# Antibody Fv design against a Salmoninae laminin EGF-like domain-containing protein

Target sequence: MLCLCMPGYAGPQCARCAPGFYGNPMVIGSTCQPCHCHDNTDPNMLFSDCDGLTGECHSCMHNTAGTHCEICAPGFHGDAVTAKNCTSKTKRPLI

Starting Fv, each chain numbered sequentially: VH: EVQLVESGGGLVKPGGSLKLSCTASGFTFSDYKMSWVRQTPEKRLEWVAFIGREGSLKIYPDTVKGRFTISRDNAENTLYLQMSSLKSEDTAIYYCARIGSGQMEYWGLGTTLTVSS VL: DIQMTQSPSSLSASLGGRVTITCKASQDIDDQLAWYQHKPGKGPRLLIHYASNIAPGIPSRFSGSGSGRDYSFSISNLEPEDVATYYCLQTQNGVSFGAGTKLELK

Predicted starting complex, target first:
Amino acid sequence: MLCLCMPGYAGPQCARCAPGFYGNPMVIGSTCQPCHCHDNTDPNMLFSDCDGLTGECHSCMHNTAGTHCEICAPGFHGDAVTAKNCTSKTKRPLI
Amino acid sequence: EVQLVESGGGLVKPGGSLKLSCTASGFTFSDYKMSWVRQTPEKRLEWVAFIGREGSLKIYPDTVKGRFTISRDNAENTLYLQMSSLKSEDTAIYYCARIGSGQMEYWGLGTTLTVSS
Amino acid sequence: DIQMTQSPSSLSASLGGRVTITCKASQDIDDQLAWYQHKPGKGPRLLIHYASNIAPGIPSRFSGSGSGRDYSFSISNLEPEDVATYYCLQTQNGVSFGAGTKLELK
């Protein structure tokens, strides 16, 4: 029998979240939620951008970091979410 | 009912430009990543562009990079593909597609671009 | 890039019969494979996602299986409306379509 799953669910018996969603359907009260990576996703993993259980985003890009690629990476400054301008500080001029 | 309607196709000479539109309805457009895919005269499907939900992440294959620009207007529920420096190899039916659950879930009916001298 | 090798390129079968189409990926794609039906004048129609999950509204005579690099798609009890071109798509890393399989009825 083929398994017809609700949106966001996949696999045998719909027991995991589909790519692009996260959660654990085997836990009562847990539902599959969309990944939230603020368009800072790895360009090679466009369709499956976070860990299916935890929601941790894969390989944050644009000099971002954090579970949802929501902050600038160490050594970078700016706003990862709205302005999307994480840049490194240039070296101070040497004397 | 999810609907995607492409428009703006036509006949263009090599080197020309054209902008395609895709109007979305039946879902919250800003919640979805979107893509353009084309079918060549040889019946091959080729991915040509991807755009993130916010419109800031845009990815292209090397075949169109620098010539094509994907964009979206979430307030108008519209996806765009601006094409320039068109070549005969760009002749195809162009589809917009909604991305969800790890694949392209819904596609439009397509709009045809012909690039011919 | 992940290359998808789809076989056969075309096939012909009788009403009520069964056909099988295969796609082989150049690397493991972790079941991130979909199957599409495409008829002239219409957009592609999703049949199967995540290797084996049937899409909403798709008849149960369509099925998918496989894992790793090797995936299969089957249609049982062939009907006239099944005349179409079929494509696989992987989305595990990048975006890659199979070359397509044209299905005709005898």

All structures and binding outcomes here are predictions drawn from computed models of the interface, not measurements.

## CDR-H3, CDR-H2 and CDR-L2

When VH Q103W and VL P56V were applied to the starting design, predicted binding weakened. VH Gln103 had only grazed target Phe47, and the larger Trp merely brushed Phe47 and Pro19. VL Val56 lay against target Leu4 as Pro had, and VL Asp30 gained a salt bridge to target Arg16. These contacts did not explain the decline, and the starting design remained the baseline.

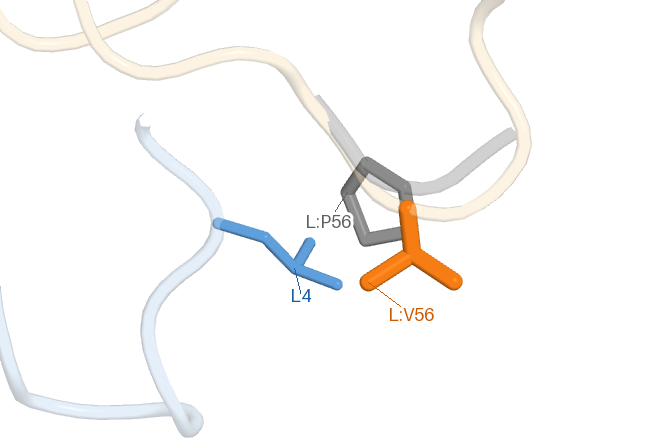
VL P56V beside target Leu4, with the old side chain in gray, the new one in orange and target residues in blue. Throughout, dashed lines are the polar contacts of just the one model drawn; the text goes by what most predictions agree on, which may be fewer bonds.

I'd call VH F50Y/L57V/I59Y with VL N53S a heavy loser for predicted binding. The mutant could not be placed reliably on the target, so only the old contacts were known. VH Phe50, Leu57 and Ile59 had covered target Leu46, Asp39 and Pro43, while VL Asn53 had hydrogen-bonded to the backbone of target Cys3 and Gly11. With both chains changed, no single swap could be blamed.

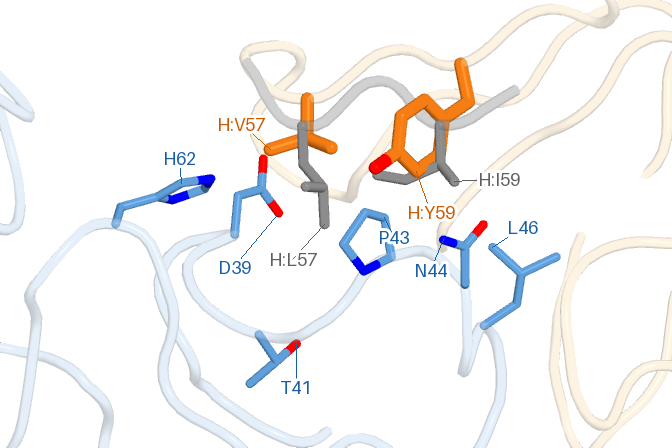
VH L57V/I59Y near target Asp39, Pro43 and Leu46.

The model suggested that VH L57V with VL Q32S/Y50G/P56G left affinity far lower than before. VH Val57 still touched target Asp39 but lacked the backbone hydrogen bond. VL Gln32 had engaged target Pro19 and Ser48, and VL Tyr50 had covered Ala10, Gly11, Arg16 and Pro19. Their small replacements held no lasting contact, and VL Gly56 scarcely reached target Leu4. Stripping so much from the light-chain surface probably outweighed the new heavy-chain contacts around target Gly20, Phe21 and Pro34.

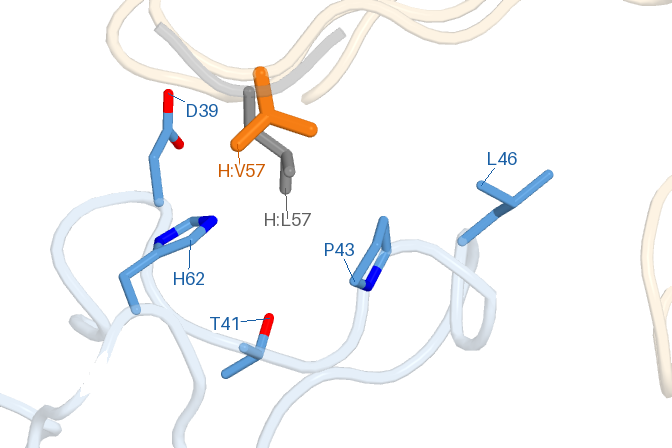
VH L57V near target Asp39, Thr41 and Pro43.

When VH R53S/S56T/L57N and VL S52M were applied, predicted binding strengthened, and this mutant became the baseline. VH Asn57 kept Leu's backbone bond to target Asp39, packed against Pro43, and added hydrogen bonds to His62 and the Thr41 backbone, which a hydrocarbon side chain cannot make. VL Ser52 had hardly met the target, whereas Met spread over target Met1, Cys3, Gly11 and Pro12.

VH Thr56 preserved Ser's bonds to target Asp39, and VH Ser53 gave up Arg's bond to the target Cys35 backbone. Asn57 and Met52 seemed the likeliest sources of the gain, though neither was tested alone.

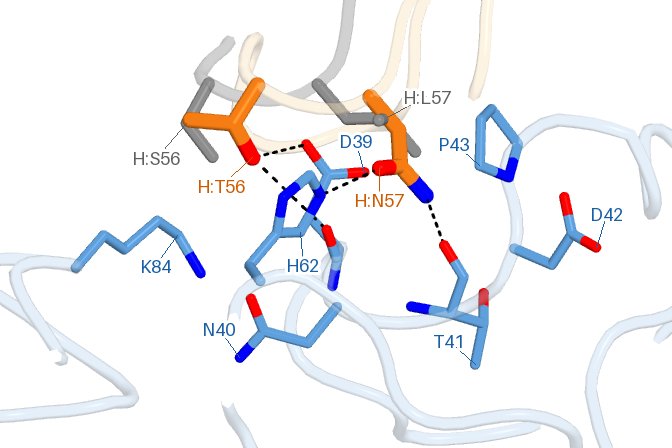
VH S56T/L57N among target Asp39, Thr41, Pro43, His62 and Lys84.

## Around target Phe47 and Asp39

I'd call VH I99Y with VL T91Y a major loser for predicted binding. VH Ile99 and VL Thr91 had both rested on target Phe47, and the mutant yielded no trustworthy complex. Two tyrosines may have overfilled the space between the chains that the target's ring occupied.

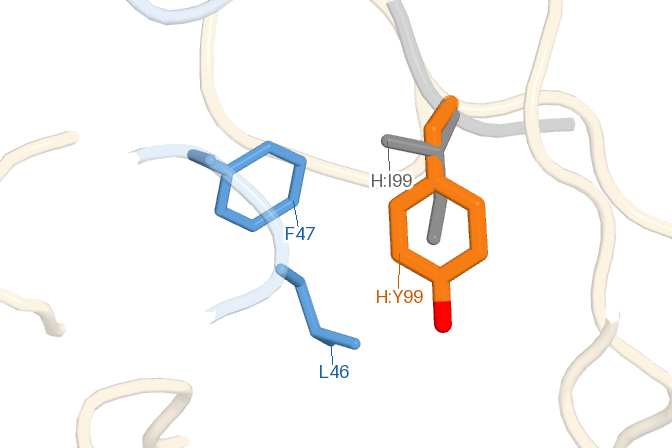
VH I99Y beside target Leu46 and Phe47.

The model suggested that VH T56Y/S101W left affinity about where it was, so the baseline stood. VH Tyr56 kept the backbone bond to target Asp39 and traded Thr's side-chain bond for packing on Asp39 and His62, still touching Lys84. VH Trp101 reached target Met6 and Pro7, where Ser had only skimmed a nearby surface. VH Ser53 lost its backbone bond to Asp39. The added packing may have offset the lost hydrogen bonds.

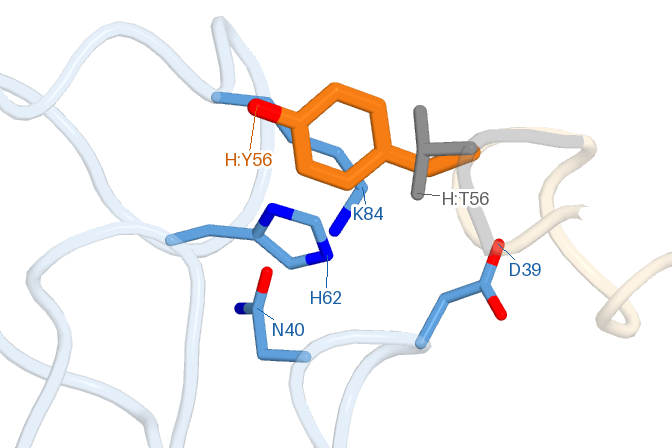
VH T56Y near target Asp39, His62 and Lys84.

When VH F50L/S53E was applied, predicted binding strengthened, and both swaps joined the baseline. VH Phe50 had packed against target Leu46, while Leu contacted both Leu46 and Phe47, perhaps because a smaller, flexible side chain fitted the hydrophobic pair better. VH Glu53 retained the backbone bond to target Asp39 but brought a like charge close to it. That made Leu50 the more plausible contributor, although the swaps were not separated.

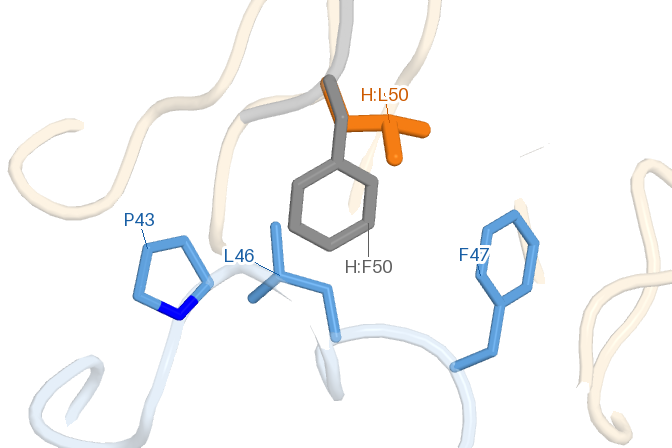
VH F50L beside target Pro43, Leu46 and Phe47.

I'd call VH T56I/N57L a severe loser for predicted binding. Both positions kept their backbone bonds to target Asp39 and packed well, with VH Leu57 touching target Thr41, Pro43, Leu46 and His62. Gone were the side-chain hydrogen bonds from VH Thr56 to Asp39 and from VH Asn57 to Thr41 and His62. Hydrophobic contact apparently could not replace both polar groups at once.

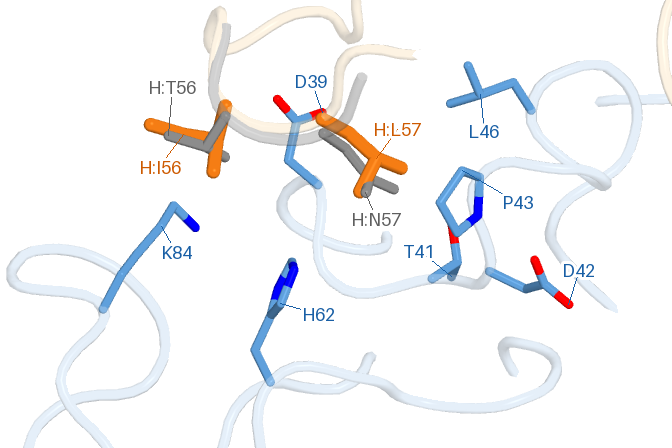
VH T56I/N57L among target Asp39, Thr41, Pro43, His62 and Lys84.

The model suggested that VH G52Q/S101G left affinity lower than before. VH Gly52 had made little contact, whereas Gln packed on target Asp39 and hydrogen-bonded to Thr41. However, VH Asn57 lost its bond to target His62, and VH Glu54 lost its packing on Lys84 and sat near the like charge of Asp39. VH position 101 stayed marginal. The new side chain at 52 may have disturbed its neighbors more than it helped.

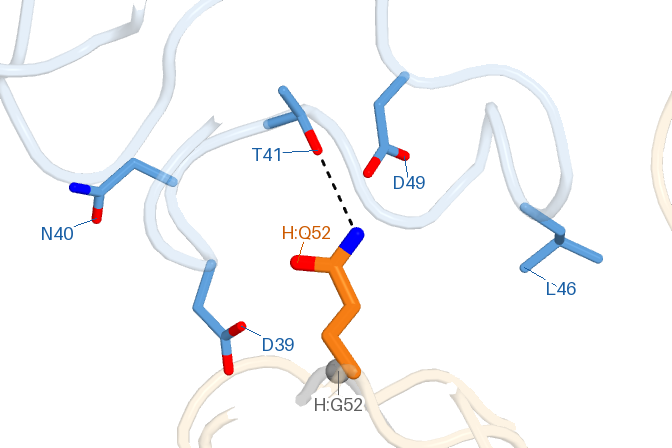
VH G52Q near target Asp39, Thr41 and Leu46.

## CDR-L2 and the heavy-chain contacts

When VH I59Y and VL N53Y were applied, predicted binding weakened sharply, and no dependable pose emerged. In the baseline, VH Ile59 lay against target Pro43 and Asn44, and VL Asn53 hydrogen-bonded to the backbone of target Cys3 and Gly11. A long aromatic side chain would struggle to reproduce those short-range bonds, but either swap could have contributed.

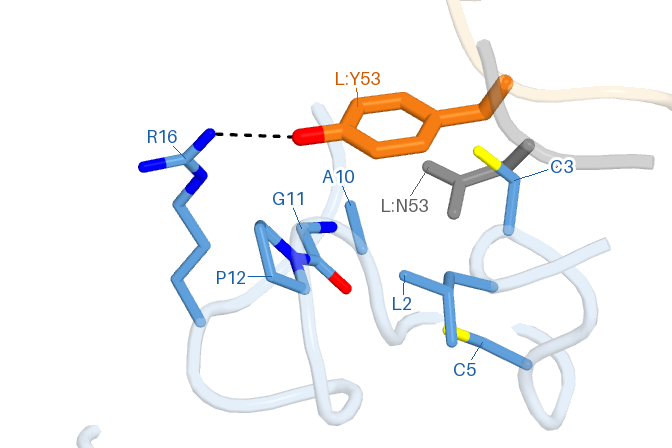
VL N53Y near target Cys3, Ala10 and Gly11.

I'd call VH G102K with VL M52S/N53Y/T91V a big loser for predicted binding. The pose shifted, and VH Lys102 lacked Gly's backbone bond to target Pro19. VL Ser52 fell out of contact, VL Tyr53 only brushed target Gly11, and VL Tyr50 lost its bond to target Arg16. VL Val91 still met target Phe47, and some contacts formed around Asn44, Leu46 and Phe47. The loosened hold on the target's N-terminal region was the likely cost.

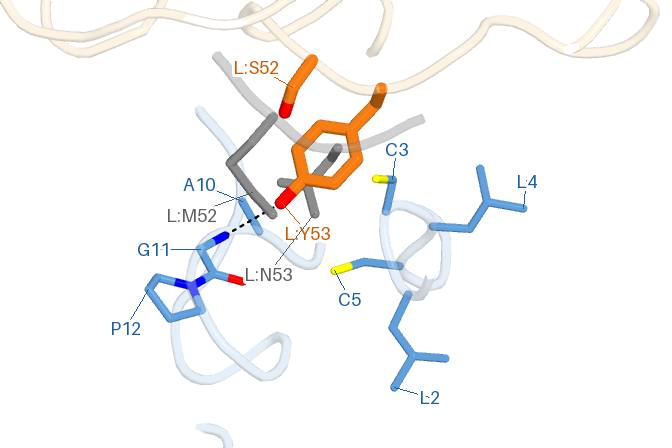
VL M52S/N53Y near target Cys3, Ala10, Gly11 and Pro12.

The model suggested that VH N57R/I99W with VL Q32N/M52I left affinity much lower than before. VH Arg57 looked well connected, with a salt bridge to target Asp49 and hydrogen bonds to Thr41 and the Asp42 and Met45 backbone, though it lost His62. VH Trp99 stayed on target Phe47, the shorter VL Asn32 scarcely reached Pro19, and VL Ile52 exchanged Cys3 for Leu2. VH Lys33, Glu54 and Ile59 all lost packing, which suggested that the bulkier residues fitted at their neighbors' expense.

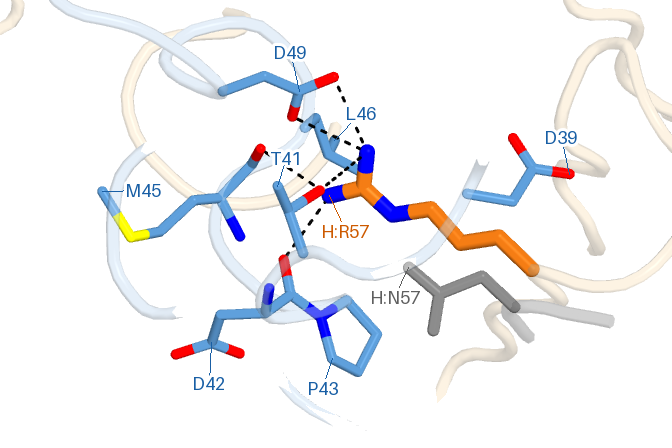
VH N57R among target Asp39, Thr41, Asp42, Met45 and Asp49.

When VH T56G/N57T and VL M52D/N53Y were applied, predicted binding fell steeply, with no credible bound structure to inspect. The swaps replaced the VH side chains bonded to target Asp39, Thr41 and His62, along with the VL pair covering target Cys3 through Pro12. Disturbing both patches together probably left too little to orient the Fv.

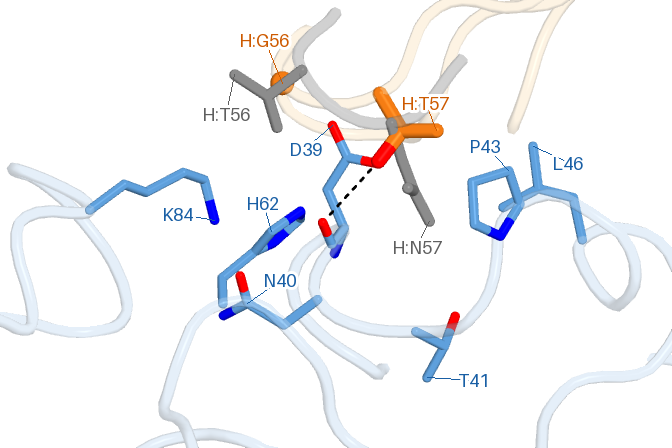
VH T56G/N57T near target Asp39, Thr41, His62 and Lys84.

## The CDR-H2 turn and its partners

I'd call VH E54D/I59Y with VL M52S/T91V a substantial loser for predicted binding. VH Asp54 kept Glu's salt bridge to target Lys84, but the shorter side chain lost packing on His38 and Lys84 and put its charge near Asp39. VL Ser52 gave up most of Met's contact. VH Tyr59 packed on target Pro43 and Leu46, so a tyrosine could be accommodated there, and VL Val91 stayed on target Phe47. Shortening VH 54 and VL 52 plausibly accounted for part of the drop.

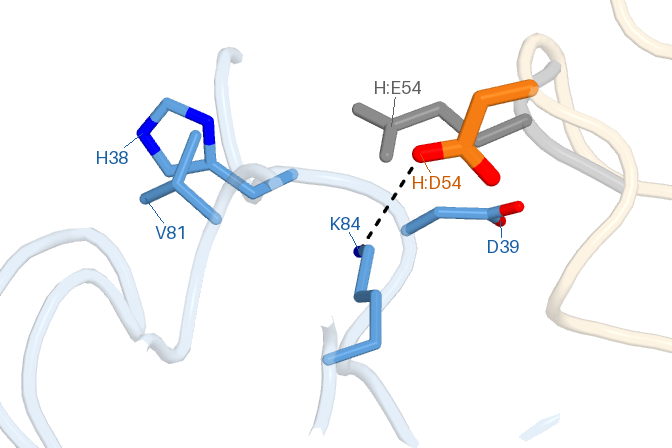
VH E54D near target His38, Asp39 and Lys84.

The model suggested that VH E54H/G102Y left affinity lower than before. VH His54 kept the packing on target His38, Asp39 and Lys84 and made a backbone bond to Asp39, but the salt bridge vanished, as did VH Glu53's bond to Asp39. VH Tyr102 exchanged Gly's backbone bond to target Pro19 for contacts with Cys5 and Pro7. VH Ser101 also gained contacts, but these apparently did not repay the losses.

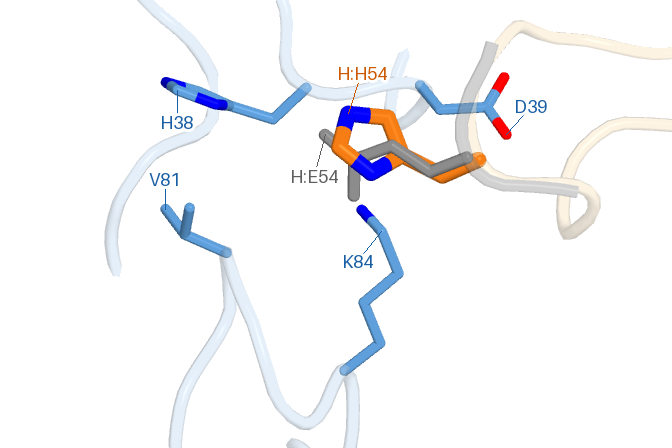
VH E54H near target His38, Asp39 and Lys84.

When VH T56L and VL I54F/A55D/P56L were applied, predicted binding weakened. VH Leu56 packed on target His62 and Lys84 but could not make Thr's side-chain bond to Asp39, and VH Glu53 lost its backbone bond to that residue. VL Phe54 held target Cys3 as Ile had, while VL positions 55 and 56 still only skimmed Leu4. The visible losses centered on Asp39, although the VL swaps may have carried costs of their own.

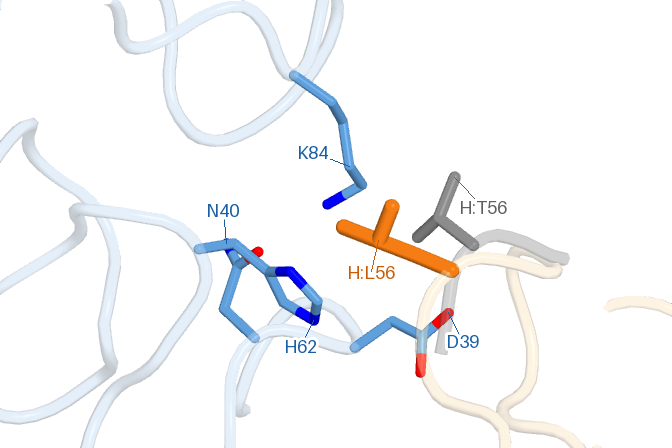
VH T56L near target Asp39, His62 and Lys84.

I'd call VH N57Q/K58Y/I59M with VL N53D a heavy loser for predicted binding. VH Gln57 bonded to target Thr41 but not His62, while VH Tyr58 and Met59 changed little. VL Asp53 lost Asn's bonds to the target Cys3 and Gly11 backbone, as might be expected of a carboxylate that cannot donate hydrogen bonds. Next to it, VL Tyr50 lost target Gly11 and Arg16 contacts, and VL Met52 lost Cys3. This loosening of CDR-L2 probably outweighed the scattered gains elsewhere.

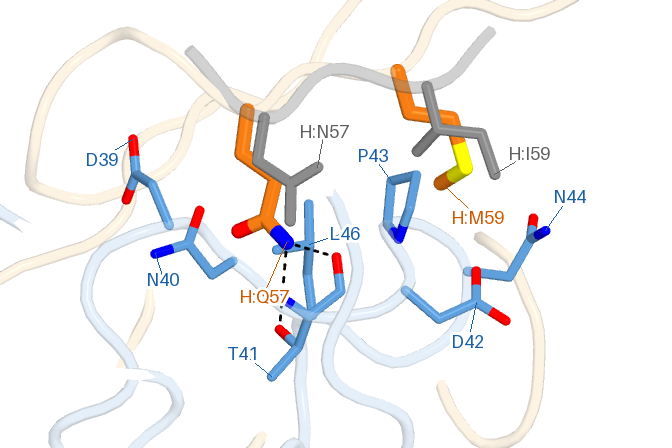
VH N57Q/I59M near target Asp39, Thr41, Pro43 and Asn44.

## What the target wants

The best design carried VH F50L/R53E/S56T/L57N and VL S52M relative to the start. It was predicted to bind better than the starting Fv, with a confidently modeled interface.

Final sequence: VH: EVQLVESGGGLVKPGGSLKLSCTASGFTFSDYKMSWVRQTPEKRLEWVALIGEEGTNKIYPDTVKGRFTISRDNAENTLYLQMSSLKSEDTAIYYCARIGSGQMEYWGLGTTLTVSS VL: DIQMTQSPSSLSASLGGRVTITCKASQDIDDQLAWYQHKPGKGPRLLIHYAMNIAPGIPSRFSGSGSGRDYSFSISNLEPEDVATYYCLQTQNGVSFGAGTKLELK

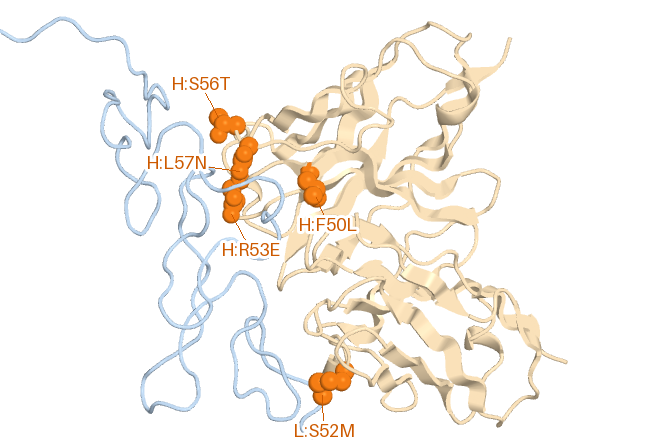
The whole final complex, with the target in pale blue, the Fv in pale orange and the side chains that differ from the start as orange spheres.

Because swaps always came in groups, the preferences at single positions remain inferences. Around target Asp39, the predictions favored a polar CDR-H2 turn that offered backbone hydrogen bonds. Asn at VH 57 reached target Thr41 and His62, Glu at VH 54 paired with Lys84, and Thr at VH 56 bonded to Asp39. Tyr56 was tolerated in one mutant, while those with Ile, Leu or Gly there fared worse. A glutamine in place of VH Gly52 appeared to crowd the turn.

At target Pro43, Leu46 and Phe47, the predictions favored modest, mostly aliphatic side chains: VH Leu50, Ile59 and Ile99, with VL Thr91 and Val95. VH Lys33 added a salt bridge to target Asp49.

On the target's N-terminal side, they favored Met at VL 52 for packing, Asn at VL 53 for hydrogen bonds to the target backbone, and Tyr at VL 50 against target Arg16. VL Gln32 and VH Gly102 held target Pro19.

The predictions argued against large aromatics around target Phe47, against trimming the light-chain contact residues, and against replacing VH Asn57 or VL Asn53. Extra contacts at one position rarely helped when neighboring residues lost theirs.